Interviewer: The target is the FXSXX-COOH protein from Pseudonocardiaceae, and the starting design is a minibinder of 94 residues.

Target: MATTARQSDHHVDIVSGELVREFQDVLPISTVTDVVAIARHDLEGQIVPEALQEMLHRLAHHRLSALPGSHR

Starting design: SEEEALEALRREFRRAVEEEARELRREGYRLSRDAESQVIRLKSGGYLLRVPMRILNSPEPEYVVFYVEIKKLPDGSLEASALYEGIRSKEAAQ

Co-folded model of the target and the binder:
């Protein structure tokens, strides 16, 4: 079936897993995955593929850390 | 204008980066100089500013990366959300 990463965004999968592990105790998992997906869309066409995973992680992490509900 | 506001925030960010870089140099890091901020436009209408600085006394090609997200507010003004120090990484040219 998916012997390759079909049209799926490998970077989103990796970054989501990393950030779920970091934030799962303070944010719903769906919130984390939604923030990552939105950040991925924000970076579309703006970042060379070689830097995308790092920049996606940094942007999504920053946004998650800024959520006021993440600390209450 | 938005262009003028962005440029003012870039200057403010550059000054903050230089201040943080001085602290790291006092701790013994040898950081590259003359790093220009990179401006990445976000599809949401904001910006991400990024300054990578090479760690010259590292045996590997490593960087300290500073970045800030600049949000475009509903009234059209720009607001920097935070300055933060990035993770050490092997930077690809961009």
């Amino acid at each position: 079936m998916a012997t390759t990463a079909r049209q799926s965004d490998h970077h989103v999968d990796i970054v989501s897993g990393e950030l779920v592990r970091e934030f799962q105790d303070v944010l719903p998992i769906s919130t984390v995955t939604d923030v990552v997906a939105i950040a991925r869309h924000d970076l579309e066409g703006q970042i060379v593929p070689e830097a995308l995973q790092e920049m996606l992680h940094r942007l999504a992490h920053h946004r998650l850390s800024a959520l006021p509900g993440s600390h209450r | 204008s938005e262009e003028e506001a962005l440029e003012a925030l870039r200057r403010e960010f550059r000054r903050a980066v230089e201040e943080e870089a001085r602290e790291l140099r006092r701790e013994g890091y040898r950081l590259s100089r003359d790093a220009e901020s990179q401006v990445i436009r976000l599809k949401s209408g904001g910006y991400l500013l990024r300054v990578p600085m090479r760690i010259l006394n590292s045996p590997e090609p490593e960087y300290v990366v500073f970045y800030v997200e600049i949000k475009k507010l509903p009234d059209g003004s720009l607001e920097a959300s935070a300055l933060y120090e990035g993770i050490r990484s092997k930077e690809a040219a961009q």

How does the binder sit?

Designer: Its strands lie against the target's helices and the loop between them. Binder I40 rests on target Q46 and I47, while binder L42, K43 and S44 gather around target D42, the latter two making hydrogen bonds to it. Binder Y67 and I87 lean on target R58. Binder E69, S81 and Y84 meet target H62, and E69 also forms a salt bridge with target R63. All structures and binding effects here are inferred by computation, and none is measured.

Interviewer: What happens with the first candidate, S44K+E69S?

Designer: Predicted affinity is far lower, and the binder cannot be placed reliably. The mutations remove both the hydroxyl that bonds to target D42 and the negative charge that pairs with target R63. Either loss could be responsible.

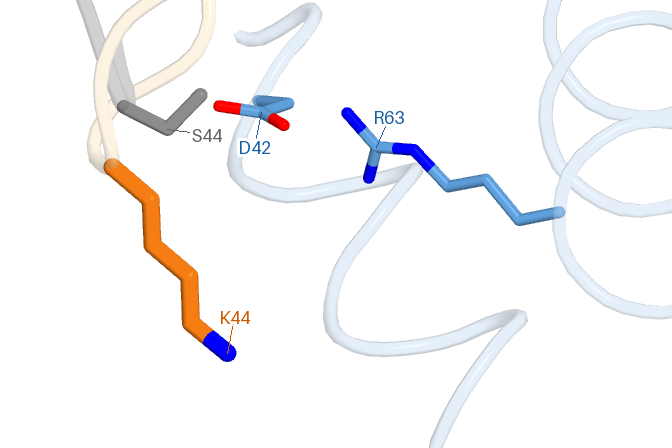
S44K is overlaid on the earlier pose near target D42 and R63, with the old side chain gray, the new one orange and target residues blue. Throughout, dashed lines are the polar contacts of just the one model drawn; the text goes by what most predictions agree on, which may be fewer bonds.

Interviewer: And I40E+Q94L?

Designer: Computed binding drops sharply, leaving no dependable pose. Glutamate puts a charge where isoleucine lies against target Q46 and I47, while binder Q94 only grazes target I47, V48 and A51. That makes I40E the likelier cause, though the pair cannot settle it.

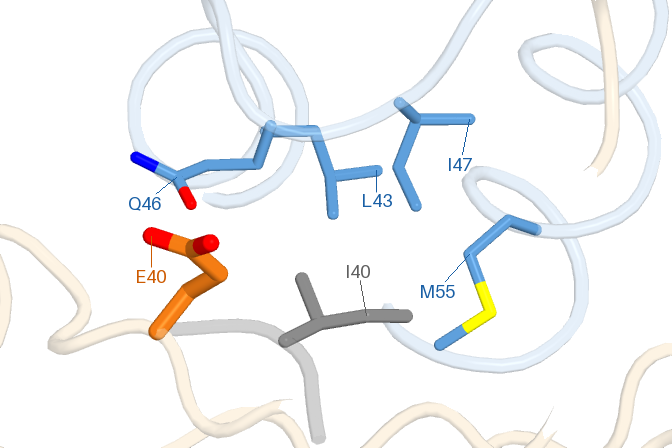
I40E is shown with target L43, Q46, I47 and M55.

Interviewer: What does V65W do?

Designer: It is predicted to impair binding. The valine, on the third strand, has no lasting target contact, whereas tryptophan reaches target V48. The binder shifts and picks up other contacts, but its I40 leaves target I47, and its K43 loses packing and a backbone-to-backbone hydrogen bond with target D42. The gains apparently fail to cover those losses.

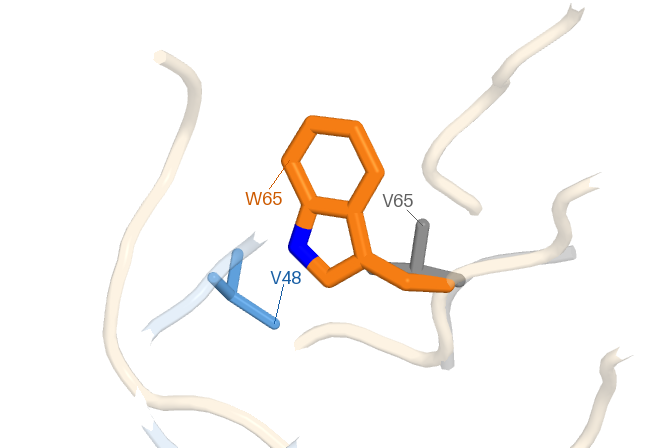
V65W appears beside target V48, with the old binder overlaid on the new pose.

Interviewer: How does L48E fare?

Designer: Predicted affinity falls a long way, and no clear pose emerges. This second-strand leucine only brushes target M55 and L59, but both are hydrophobic. A carboxylate there would probably shed water without finding a charged partner.

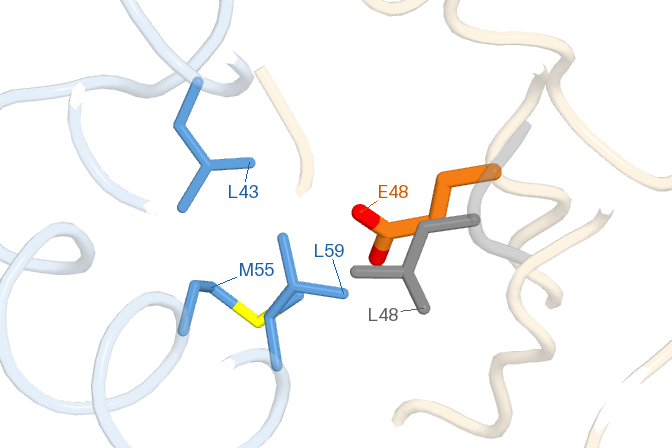
L48E is shown with target L43, M55 and L59.

Interviewer: What about I40M?

Designer: Computed binding goes down. Methionine keeps the first strand's contact with target Q46 but loses target I47. Both side chains are hydrophobic, so the branched, less flexible isoleucine may simply fit better.

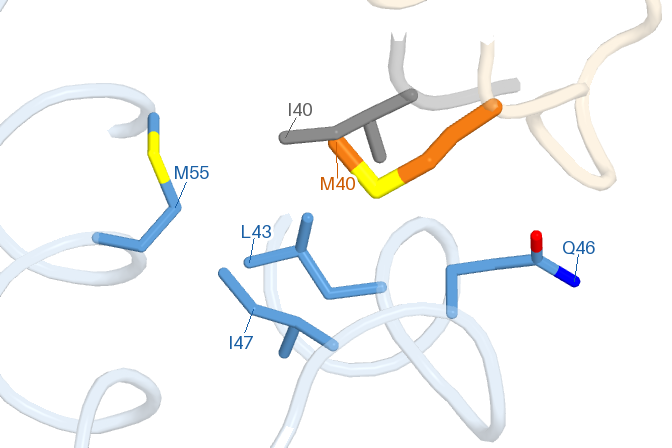
Target L43, Q46, I47 and M55 are drawn around I40M.

Interviewer: And S81A?

Designer: Predicted affinity is lower. The loop serine hydrogen-bonds to target H62, which alanine, lacking a hydroxyl, hardly reaches. Binder K43 also loses part of its hold on target D42, so the cost may extend beyond one bond.

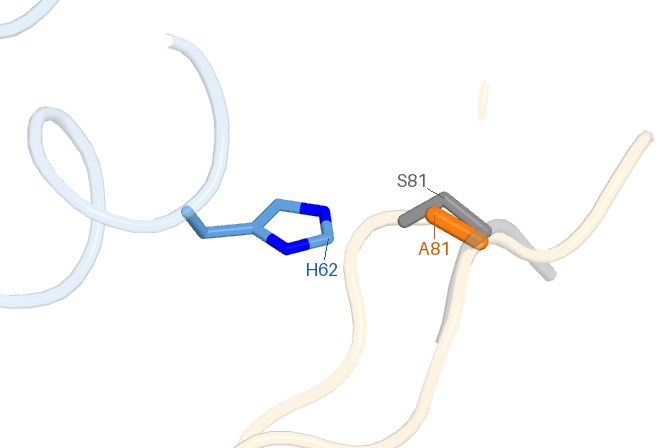
S81A is shown beside target H62.

Interviewer: What comes of E69Q?

Designer: It is predicted to impair binding severely, with no trustworthy placement of the binder. Glutamine is nearly the same shape as glutamate but cannot form the salt bridge to target R63. That suggests the charge matters at this third-strand position.

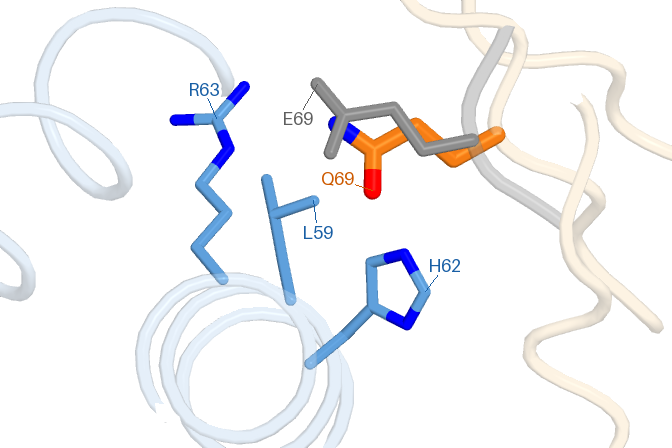
E69Q appears with target L59, H62 and R63.

Interviewer: How about R50K?

Designer: Computed binding declines. The second-strand arginine lightly touches target M55, while lysine has no consistent partner. The pose moves, bringing binder Y67 onto target I47 and binder I87 onto target E54, but separating binder I40 from I47 and loosening binder K43 from target D42. Since the charge is kept, arginine's reach or shape may be what counts.

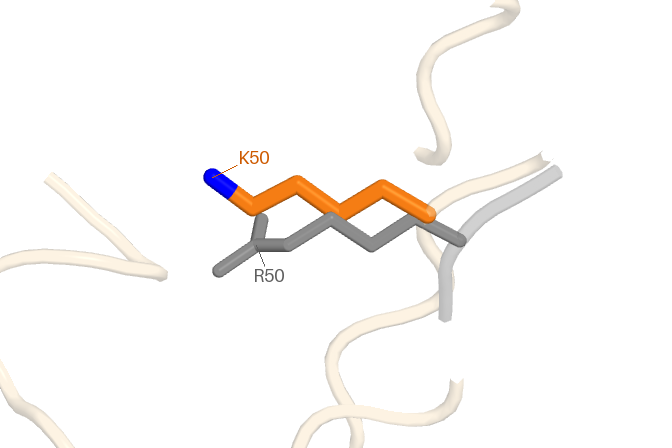
R50K is shown with the old binder overlaid on the new pose and no target residue near enough to draw.

Interviewer: What does L42F give?

Designer: Lower predicted affinity, and an uncertain pose. The first-strand leucine sits against target D42, right beside the binder's hydrogen-bonding loop. A rigid aromatic ring may crowd that arrangement.

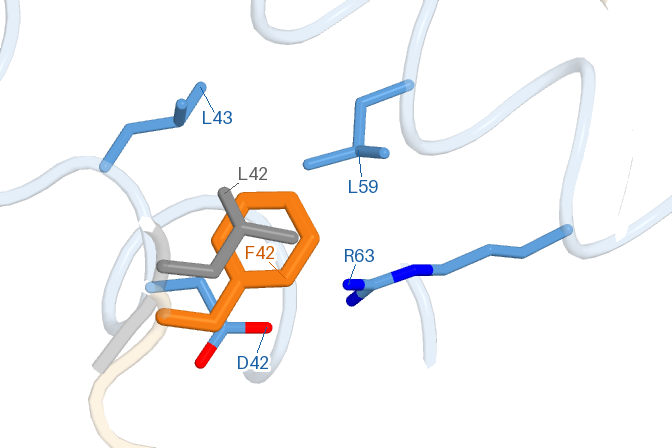
L42F is shown with target D42, L43, L59 and R63.

Interviewer: And L42A+S81A?

Designer: Computed binding goes down steeply, and the pose is unresolved. The alanines remove most of the side chain resting on target D42 and the hydroxyl bonded to target H62. S81A alone costs less, which suggests that trimming binder L42 adds to the damage.

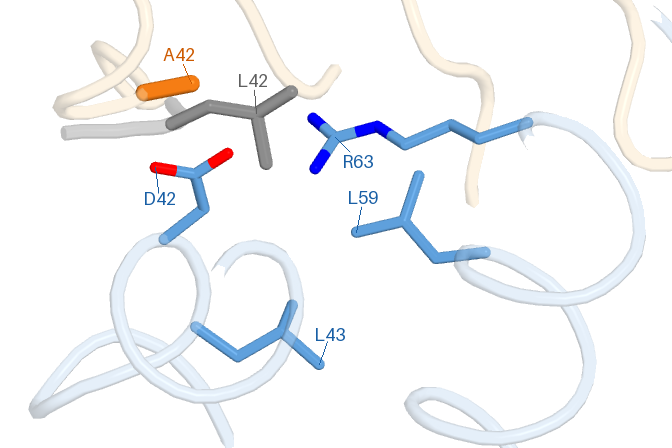
Target D42, L43, L59 and R63 are drawn around L42A.

Interviewer: How does E69V compare with the best design so far?

Designer: Its predicted affinity is lower. Valine keeps contact with target H62 and adds target L59, but gives up the salt bridge to target R63. In the shifted pose, binder E85 pairs with target R58, while binder I40 and K43 lose contacts. The new packing and charge pair may explain why valine costs less than glutamine.

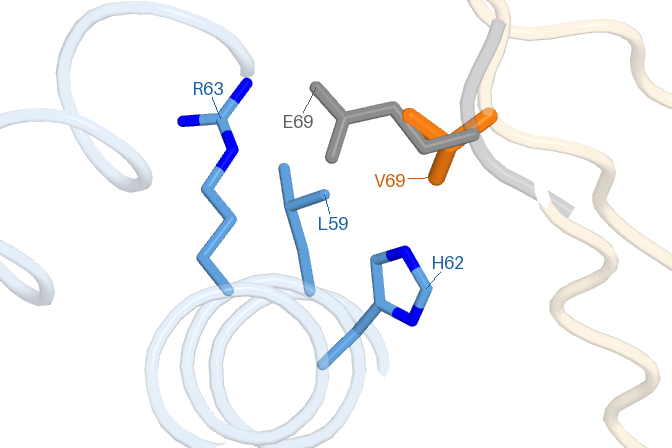
E69V is shown with target L59, H62 and R63.

Interviewer: What happens with S44Y?

Designer: This mutation is predicted to impair binding greatly, and no convincing pose remains. Serine bonds to target D42 through both backbone and side chain. Tyrosine also has a hydroxyl, but carries it on a bulky ring, probably too far out to preserve that geometry.

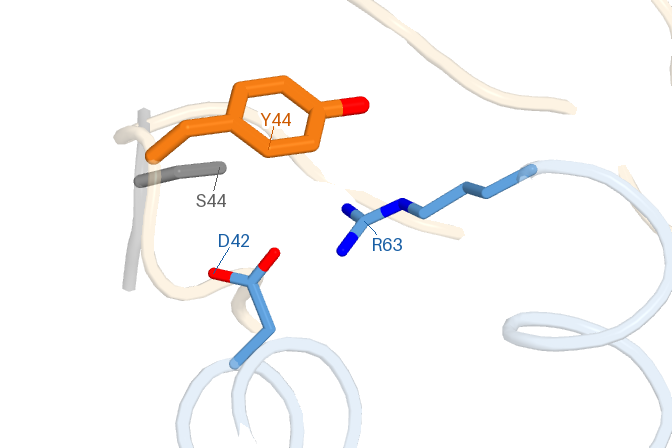
S44Y is overlaid on the earlier pose near target D42 and R63.

Interviewer: And V51L?

Designer: Computed binding goes up, so this becomes the best design so far and V51L is carried forward. Neither side chain at this second-strand position steadily touches the target, so the contacts don't explain the gain.

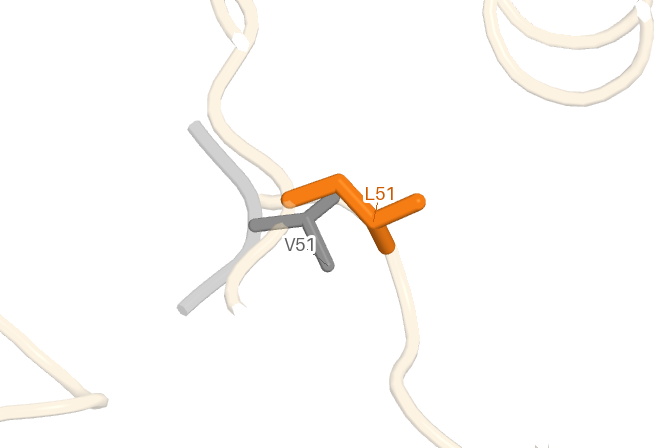
V51L is shown with no target residue close enough to draw.

Interviewer: What does L42Y+Y84S do on that background?

Designer: Predicted affinity is much lower. The new tyrosine touches target D42 and L59, but binder K43 and S44 lose backbone hydrogen bonds to D42. On the fifth strand, serine gives up the old ring's packing against target R58 and H62. New contacts elsewhere with those two residues apparently cannot compensate, and the blame cannot be divided between the mutations.

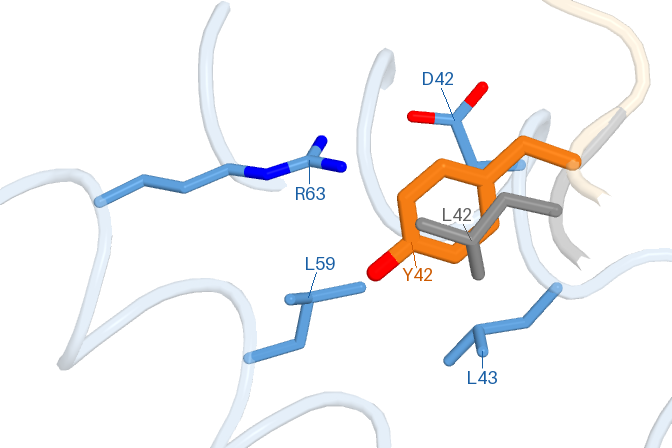
L42Y appears with target D42, L43, L59 and R63.

Interviewer: How about I40V+L73A?

Designer: Computed binding is about unchanged, and the pair is not kept. Valine, branched like isoleucine, stays on target Q46 and trades target I47 for M55. Binder position 73 has no stable target contact either way. Binder S81 loses its hydrogen bond to target H62, so that bond may be dispensable here.

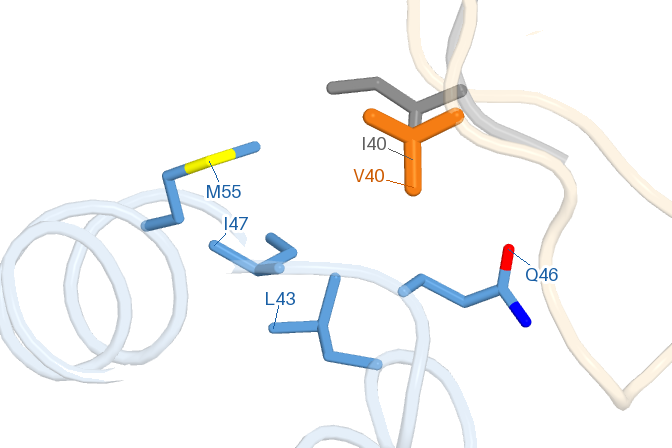
I40V is shown with target L43, Q46, I47 and M55.

Interviewer: What comes of R88Y?

Designer: It is predicted to improve binding, and joins V51L in the best design so far. Tyrosine keeps this fifth-strand position against target E54 and adds packing and a hydrogen bond with target R58. Removing a positive charge near R58 may also help. Elsewhere, binder R50 gains a salt bridge to target E54, and binder E69 settles against target H62.

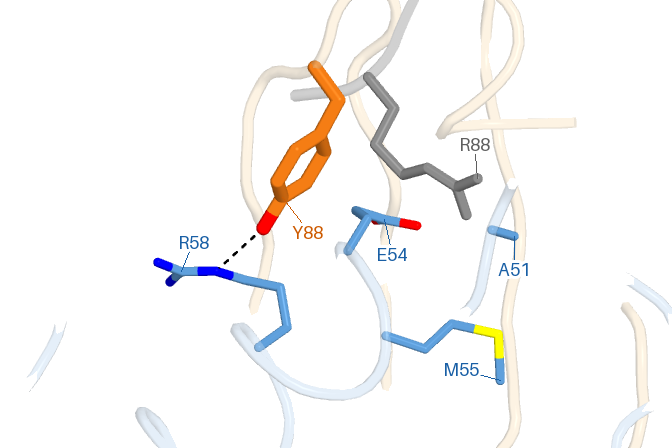
Target A51, E54, M55 and R58 are drawn around R88Y.

Interviewer: And E91R?

Designer: Predicted affinity stays about level, so E91 remains. This loop glutamate skims target E50, and arginine finds no lasting contact despite its complementary charge. Binder Y88 exchanges its contacts with target R58 for a hydrogen bond to the backbone of E50, possibly an even trade.

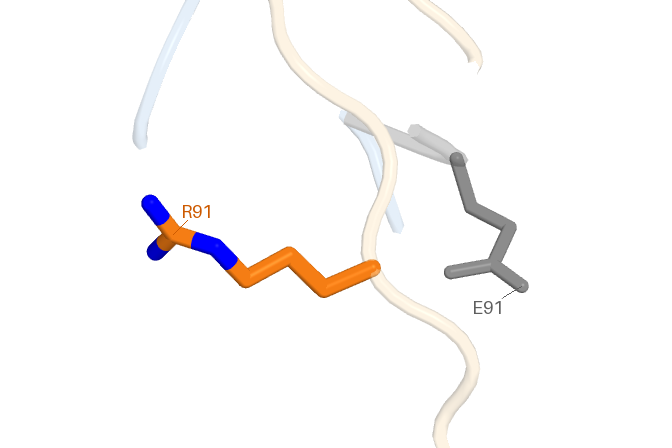
E91R is shown with the old binder overlaid on the new pose and no target residue within drawing range.

Interviewer: What does Y84F+Y88A do?

Designer: Computed binding rises, and both mutations are kept. Phenylalanine stays against target R58 and H62 and adds target L59, a suitable partner for a ring without a hydroxyl. Alanine still touches target E54 but loses tyrosine's contacts with R58. Binder E69 also gains target L59, and binder Q94 gains target V48. Neither mutation appears alone, so the credit belongs to the pair.

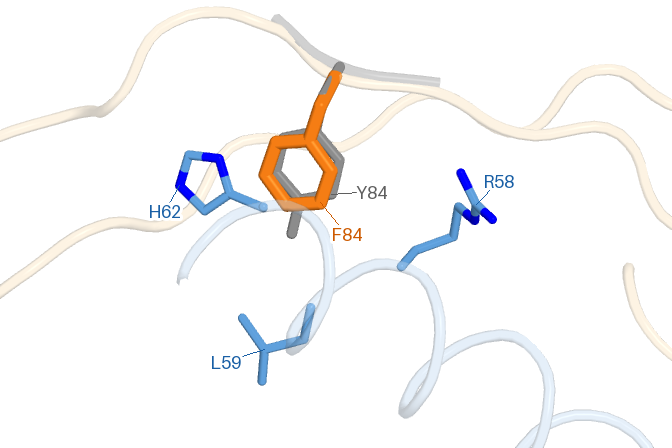
Y84F is shown with target R58, L59 and H62.

Interviewer: Which design is best overall?

Designer: The one carrying V51L+Y84F+R88A relative to the start. Its predicted affinity is far higher than the starting design's, and its interface is modelled with confidence.

Final design: SEEEALEALRREFRRAVEEEARELRREGYRLSRDAESQVIRLKSGGYLLRLPMRILNSPEPEYVVFYVEIKKLPDGSLEASALFEGIASKEAAQ

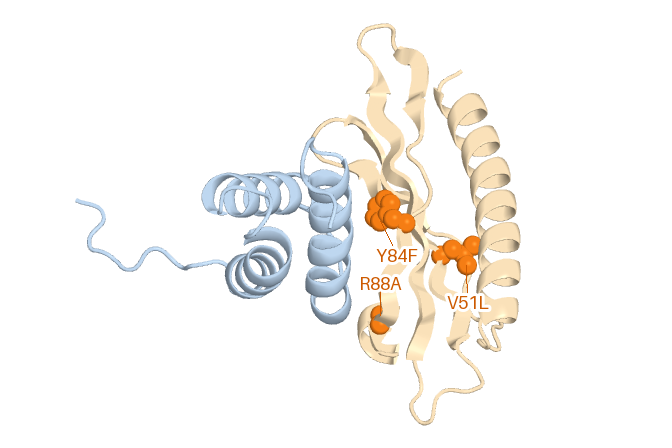
The whole final complex shows the target in pale blue and the binder in pale orange, with side chains that differ from the start as orange spheres.

Interviewer: So what does this target want from a binder?

Designer: The predictions favor a close fit around target D42: leucine at binder position 42, the K43 backbone available for hydrogen bonds, and a small serine at 44. They also favor a negative charge at binder position 69, facing target R63.

Along the target helix, they favor an aromatic ring at binder position 84 against target R58, L59 and H62. In the final model, binder Y67 covers target E54, M55 and R58, and binder R50 pairs with E54. A branched hydrophobic residue suits binder position 40, and leucine suits 48 and 51. At 88, tyrosine does better than arginine, and alanine works alongside F84.

The predictions argue against aromatic bulk at binder positions 42 and 44, neutralizing E69, and placing an acid at 48 near the target's hydrophobic M55 and L59. They also disfavor new contacts that come with a looser backbone hold on target D42.